# A nanobody against a Hint domain protein, substitution by substitution

The target is a Hedgehog/Intein (Hint) domain-containing protein from Pseudooceanicola marinus, or possibly one domain of it.

Target sequence: MHPEYAKSYPARNSSGARHAAVIPSDSTDLPVRPRALYVGTGGDLALRDAAGVVAIRRNVAAGTEIAFEAVRVMATGTTASDILAIW

Starting nanobody: QVQLVESGGGLVQAGGTLKLSCAASGSLSDFDLLAWYRQAPGKQRELVASIGSNGGTRYADSVKGRFTISKDNAENTLYLRMNSLKPEDTAVYYCKAAPIRSGRLYEYWGQGTQVTVSS

Here is the predicted structure of the unmutated complex.
């Protein structure tokens, strides 16, 4: 767990103040719910939302920032890399 | 339903080589991850190697440089080539195929093949 994840965060409609590298996992949620994800190397991005729904975003371009509060970045279905969670 | 059948296990001396095969009843391109897992007696099942839909591979640290995962889409078969085998590699090896369908992760497993590495 990153030590910064325990702190309170700004409102969801503001820019992010912190970021951290994401390790995709089928079993482990992100330590903190991000306001956005950044994708450094393009590919497919499989995300689980707060309702438990998993969906694959196909062909996400390198350098894309996705405004989505993902609960988990899945290992299955994710071929993108260099992913940052932003909160 | 997807059927997965592993083969190629057996008894081998330390330092030896084995090649495991996993034949799938359907197209490998239908899965979002293909993987090999193993389970030693008294231990939890652990990831050995995986291959994603784009061909990208990942390996457990304990097998990096010794094991190679690959697939043959025309033959609907997933492989694990295991070199420089150690007694610690003794386990039942399982094939896994995982799609994401209708908002859910599904996992299909084979019945396993025994690998025993003697000193």
């Amino acid at each position: 767990m990153h030590p910064e994840y325990a702190k309170s965060y700004p409102a969801r409609n503001s820019s992010g103040a912190r970021h951290a590298a994401v390790i995709p996992s089928d079993s482990t949620d992100l330590p903190v719910r991000p306001r956005a994800l950044y994708v450094g190397t393009g590919g497919d991005l499989a995300l689980r939302d707060a309702a438990g729904v998993v969906a694959i975003r196909r062909n996400v371009a390198a350098g894309t920032e996705i405004a989505f509060e993902a609960v988990r970045v899945m290992a299955t279905g994710t071929t993108a890399s260099d992913i940052l969670a932003i909160w | 339903q997807v059927q997965l059948v592993e083969s190629g296990g057996g008894l081998v001396q330390a330092g030896g080589t084995l090649k495991l095969s996993c034949a799938a009843s359907g197209s490998l391109s239908d899965f979002d991850l293909l993987a090999w897992y193993r389970q030693a007696p008294g231990k939890q099942r652990e990831l050995v190697a995986s291959i994603g839909s784009n061909g990208g591979t990942r390996y457990a640290d304990s097998v990096k440089g010794r094991f190679t995962i690959s697939k043959d889409n025309a033959e609907n078969t997933l492989y694990l080539r295991m070199n420089s085998l150690k007694p610690e590699d003794t386990a039942v090896y399982y094939c896994k195929a995982a799609p994401i369908r209708s908002g859910r992760l599904y996992e299909y497993w084979g019945q396993g093949t025994q690998v025993t590495v003697s000193s």

Every structure and outcome here is predicted, and nothing has been measured. Numbering is sequential along each chain and follows no antibody scheme.

The starting design engages the target with all three CDRs. In CDR3, I100 rests on target V54, I56 and T76, G103 makes a backbone hydrogen bond to the target strand at V54, and L105 covers target D26, M74 and T76. Binder E107 lies near the like-charged target D26. In CDR1, D32 forms a salt bridge with target R58 and L33 leans on target T76, while N54 of CDR2 meets target T79.

## Step 1: L33R, G103N

Together, L33R and G103N are computed to be strongly unfavorable. They replace the leucine on target T76 and the glycine bonded to target V54. The variant cannot be placed reliably, so there are no new contacts to interpret, and the starting design remains the baseline.

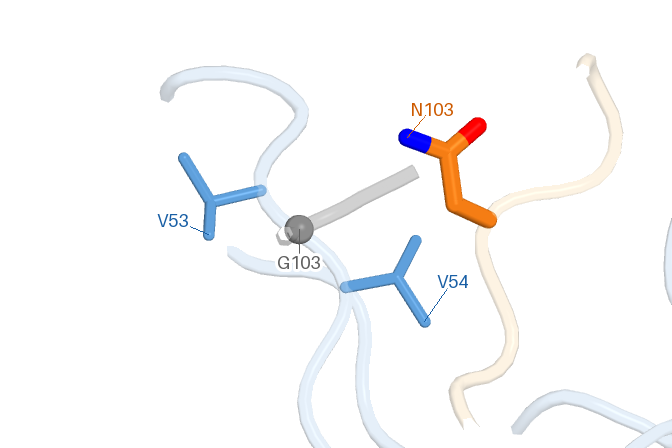
G103N overlaid on the earlier pose near target V53 and V54, with the old side chain gray, the new one orange and target residues blue. Dashes in these pictures mark polar contacts in a single prediction; the text follows the consensus of the predictions, so the two can differ.

## Step 2: L33R, G103N, E107D

Combining L33R and G103N with E107D is computed to be highly unfavorable. A shorter acid at binder position 107 might ease repulsion from target D26, but it does not rescue the other two substitutions, and the pose is again uncertain.

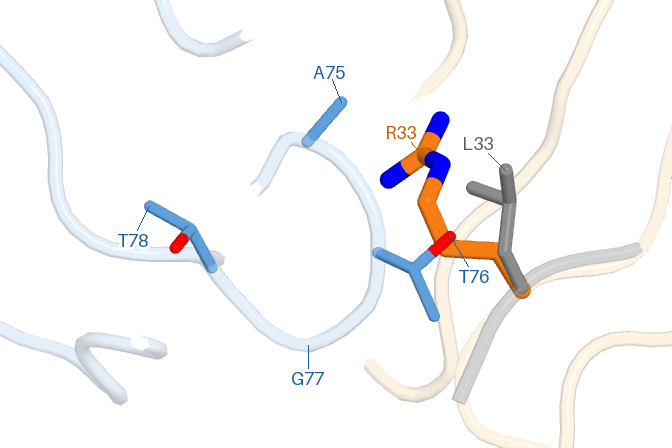
L33R overlaid on the earlier pose, beside target A75, T76, G77 and T78.

## Step 3: L33R, L34V, G52M

The effect of L33R, L34V and G52M is computed to be very unfavorable. Of the binder residues replaced, only L33 has a steady partner, target T76. Without a dependable pose, we cannot tell a problem at that contact from a change in loop shape.

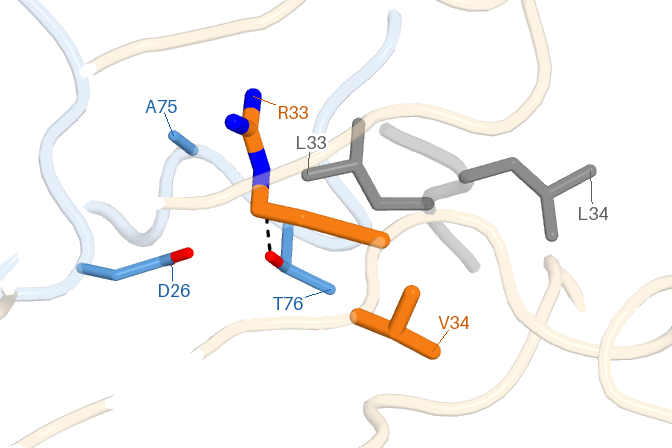
L33R and L34V, with target D26, A75 and T76.

## Step 4: R58K, G103K, L105T

R58K in the binder's CDR2, with G103K and L105T in CDR3, is computed to be strongly unfavorable. Binder R58 only grazes the target, whereas L105 covers target D26, M74 and T76. A small, polar threonine could leave that patch underfilled, though no trustworthy pose emerges to confirm it.

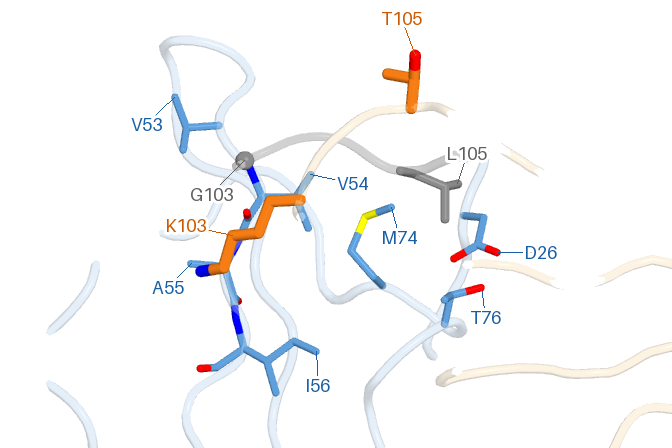
G103K and L105T overlaid on the earlier pose, near target D26, V53, V54, M74 and T76.

## Step 5: L33R, G52F

Pairing L33R with G52F is computed to be highly unfavorable. The variant puts a charge where leucine meets target T76, and a ring at a CDR2 position that has no stable contact. Its placement is unresolved, and so is the cause.

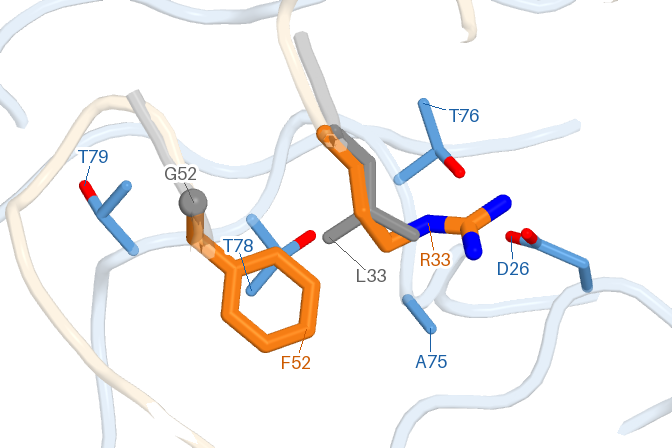
L33R and G52F overlaid on the earlier pose, with target D26, A75, T76, T78 and T79.

## Step 6: L33R, R104K

With L33R and R104K, the change is computed to be very unfavorable. Binder R104 only brushes target V54, and lysine keeps its charge, so suspicion falls on L33R. Every variant carrying it so far lacks a reliable pose, although it has never been tried alone.

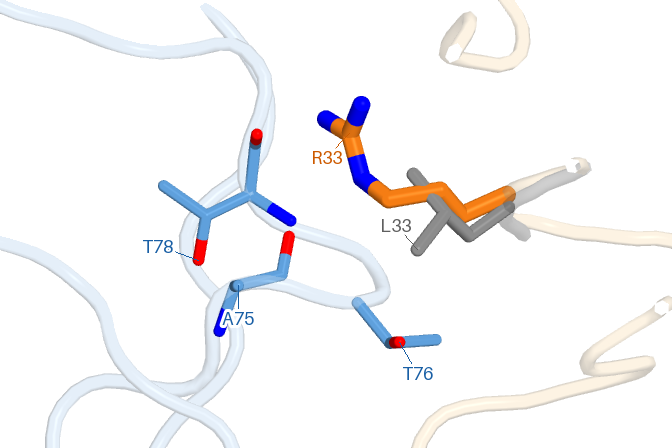
L33R overlaid on the earlier pose, near target A75, T76 and T78.

## Step 7: G52F, P99R, G103N

G52F, P99R and G103N are computed to be favorable, and all three enter the baseline. Binder F52 lies against target T78 and T79, offering a broad surface where glycine has none. N103 keeps the backbone bond to target V54 and adds packing on V53, while R99 only skims target T76.

Elsewhere, binder K96 gains a salt bridge to target D26, A98 settles on target T76, and N54 leaves target T79. Removing the proline may let CDR3 adjust, but the substitutions cannot be credited separately.

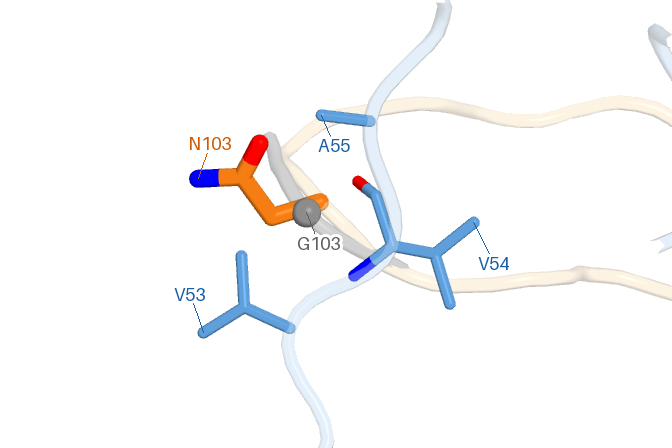
G103N beside target V53, V54 and A55.

## Step 8: G56I, S102D

Introducing G56I and S102D is computed to be favorable, and both are carried forward. The binder's new I56 reaches target T79, which the glycine does not hold. Binder position 102 has no lasting contact before or after. Nonpolar packing against the threonine is the likelier explanation, though an indirect effect of the aspartate is possible.

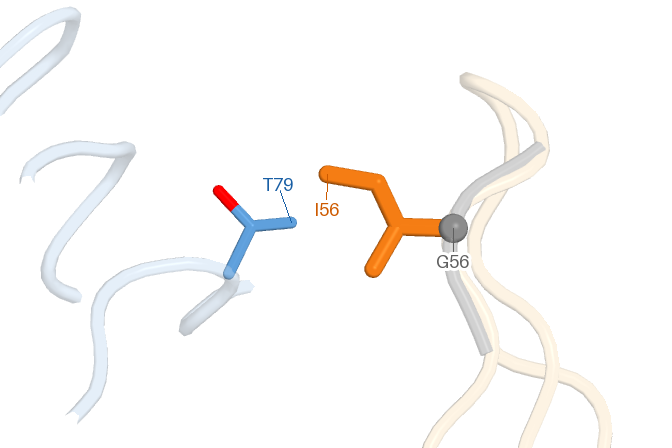
G56I beside target T79.

## Step 9: L33R, E107D

The pair L33R and E107D is computed to be favorable and joins the baseline. Binder R33 keeps the contact with target T76, adds A75, and forms a salt bridge with target D26. Meanwhile, shortening binder E107 withdraws a negative charge from that same aspartate.

Both substitutions also appear in the unfavorable step 2. Perhaps the contacts acquired since then hold the nanobody where arginine can pair its charge productively.

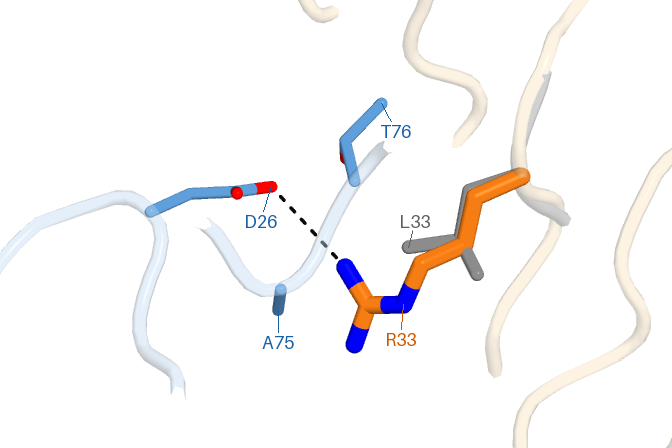
L33R with target D26, A75 and T76.

## Step 10: A98K, N103V

A98K with N103V is computed to be strongly unfavorable, so the baseline stands. Binder A98 sits against target T76, where lysine may not fit, and a branched valine at 103 could disturb the backbone pairing with target V54. Both ideas are conjecture, since the variant has no well-defined pose.

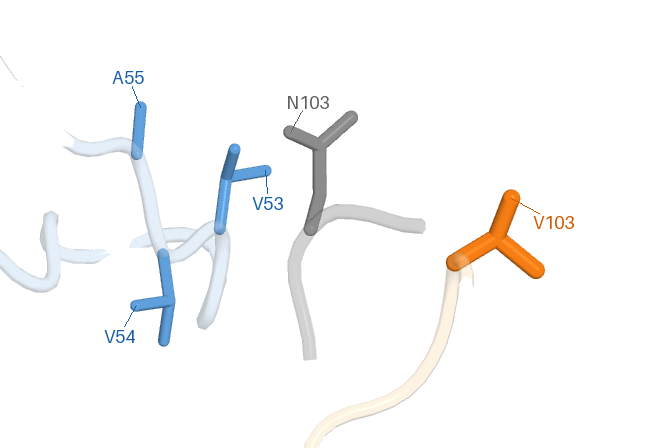
N103V overlaid on the earlier pose, near target V53, V54 and A55.

## Step 11: F52L, I56K, N103G

Taken together, F52L, I56K and N103G are computed to be highly unfavorable. Binder L52 keeps target T79 but loses T78, and G103 keeps its backbone bond but loses target V53. K56 trades packing for a hydrogen bond to the target T79 backbone, while binder R58 loses its own bond to that backbone. New packing by binder D32 and N54 apparently cannot make up the difference.

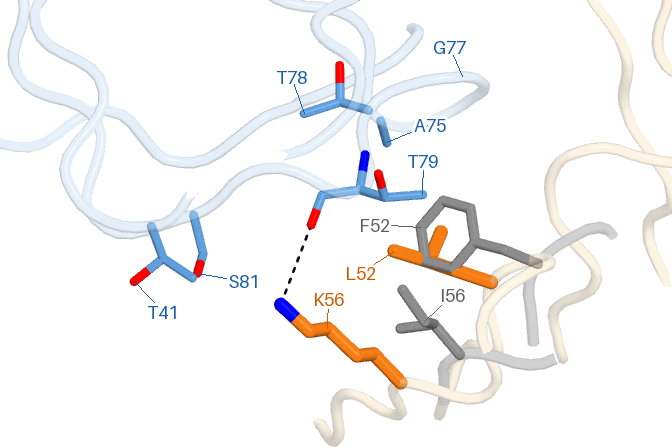
F52L and I56K, with target A75, G77, T78, T79 and S81.

## Step 12: R33L, I56G, R104G

The combination of R33L, I56G and R104G is computed to be very unfavorable. Binder L33 still meets target T76 but gives up A75 and the D26 salt bridge, and G56 lets go of target T79. Position 104 remains marginal to the interface, so the two reversions probably account for the loss.

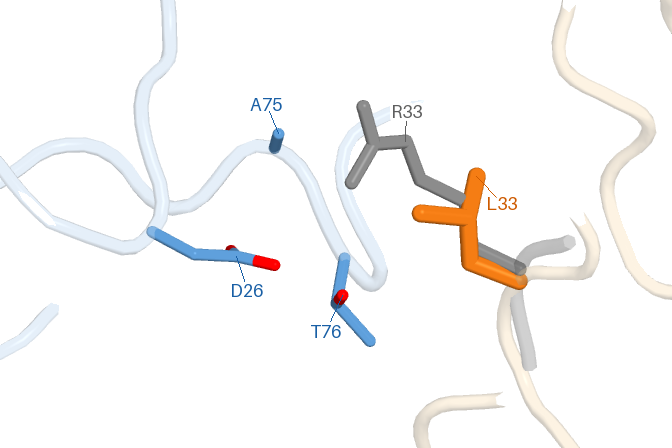
R33L with target D26, A75 and T76.

## Step 13: F52Y, L105P

Making F52Y and L105P is computed to be unfavorable. Binder Y52 preserves the packing on target T78 and T79 and adds a hydrogen bond to the A75 backbone. P105 keeps target M74 and picks up V54 but abandons D26 and T76. The proline, which also constrains the backbone, looks the more likely cause, leaving tyrosine's own value open.

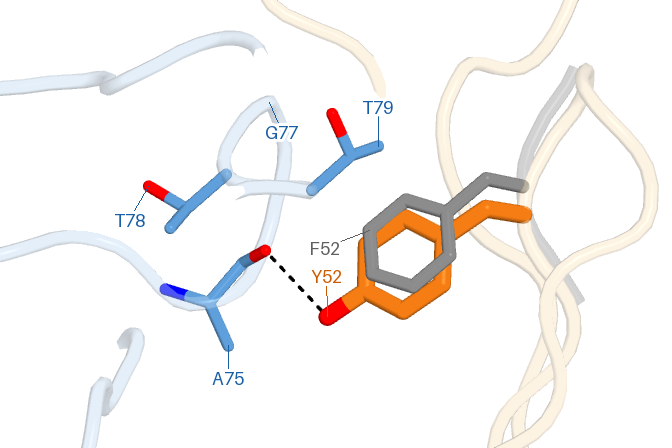
F52Y with target A75, G77, T78 and T79.

## Step 14: F52I, R104K, L105F

For F52I, R104K and L105F, the result is computed to be unfavorable. Binder F105 touches the same residues as leucine, and K104 stays peripheral. The visible losses are in CDR2: I52 misses target T78, while binder I56 loses its packing on target T79 and binder R58 its hydrogen bond there. This suggests that the ring at 52 also helps position its neighbors.

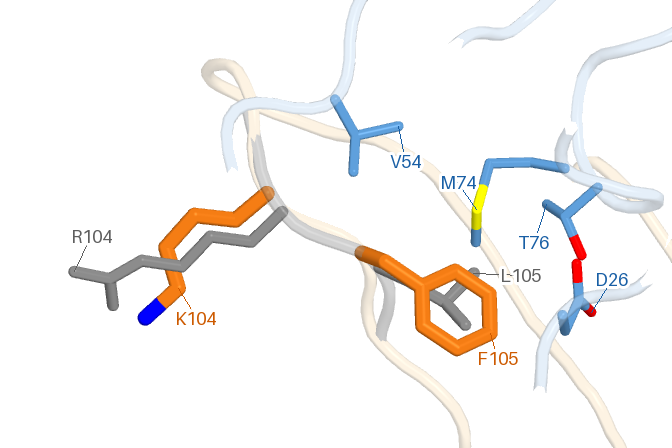
L105F and R104K, with target D26, V54, M74 and T76.

## Step 15: R33L, F52K, N103G

R33L, F52K and N103G are computed to be strongly unfavorable. The binder loses R33's salt bridge to target D26 and N103's packing on target V53. K52 touches target T79 and bonds to the T78 backbone, yet binder I56 and R58 suffer the same losses as in step 14. Added packing from binder D32 and N54 again seems insufficient.

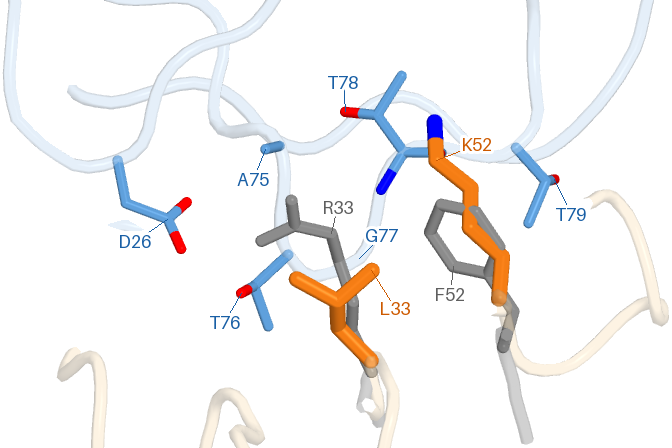
F52K and R33L, with target D26 and A75 through T79.

## Step 16: D32R, I56T, L105I

The set D32R, I56T and L105I is computed to be highly unfavorable. Binder D32 by now only grazes target T76. Arginine there reaches target I56 and G77, but brings its positive charge close to target R58. Binder T56 loses target T79, and I105 loses target T76. Repulsion and poorer packing plausibly outweigh a new hydrogen bond from binder N103 to the target V54 backbone.

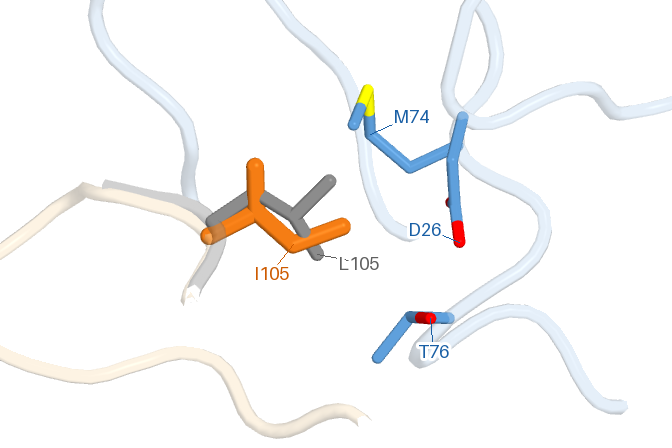
L105I with target D26, M74 and T76.

## Step 17: R99L, N103G, R104K

Jointly, R99L, N103G and R104K are computed to be roughly neutral, and the baseline is kept. Binder positions 99 and 104 make only glancing contact either way. G103 loses target V53 but retains the backbone bond to V54, suggesting that the asparagine side chain contributes little here.

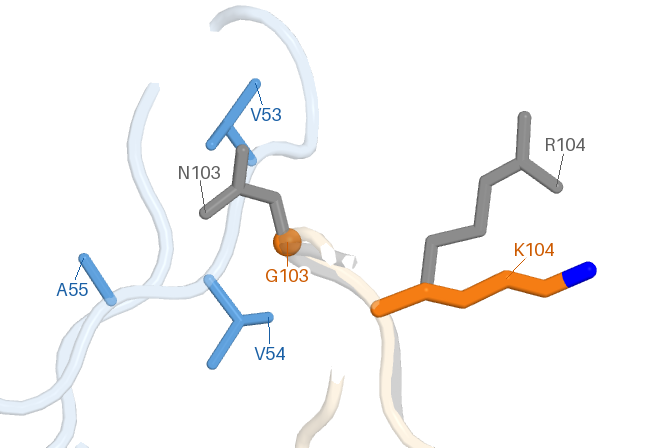
N103G and R104K, with target V53, V54 and A55.

## The final design

The best design is the one from step 9, and it is computed to be far more favorable than the start, with a confidently predicted interface. It carries L33R, G52F, G56I, P99R, S102D, G103N and E107D.

Final nanobody: QVQLVESGGGLVQAGGTLKLSCAASGSLSDFDRLAWYRQAPGKQRELVASIFSNGITRYADSVKGRFTISKDNAENTLYLRMNSLKPEDTAVYYCKAARIRDNRLYDYWGQGTQVTVSS

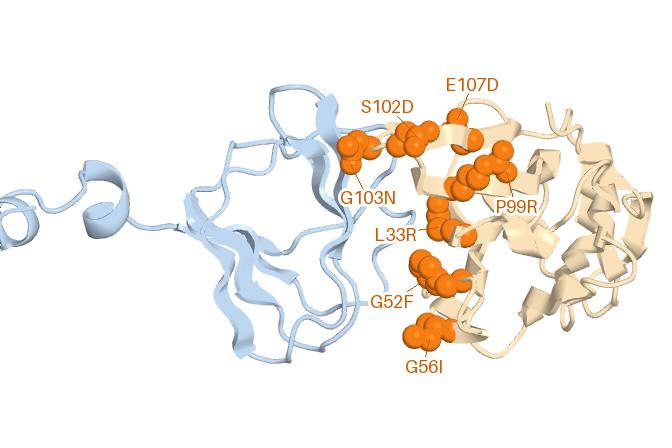
The final complex, with the target pale blue, the binder pale orange and side chains that differ from the start as orange spheres.

## What this target wants

The predictions favor close packing along the target loop from M74 to T79. Binder A98, I100 and L105 gather around target T76, which points to a small residue at 98 and nonpolar bulk at 100 and 105, although I100 is never varied. At target T78 and T79, the preferred arrangement is an aromatic ring at binder 52, with binder I56 and R58 also resting on T79 and the arginine bonding to its backbone.

Around target D26, the models prefer positive charge, supplied by binder R33 and K96, with the acid at 107 drawn back. R33 appears in a favorable design only once the surrounding interface is built up. On the target strand, backbone pairing of binder 103 with V54 persists with either asparagine or glycine.

The predictions argue against nonaromatic replacements for binder F52, small or polar residues at 56, lysine at 98, arginine at 32 near target R58, and substitutions at 105 that give up target T76. Each of these cautions is inferred from substitutions made in combination.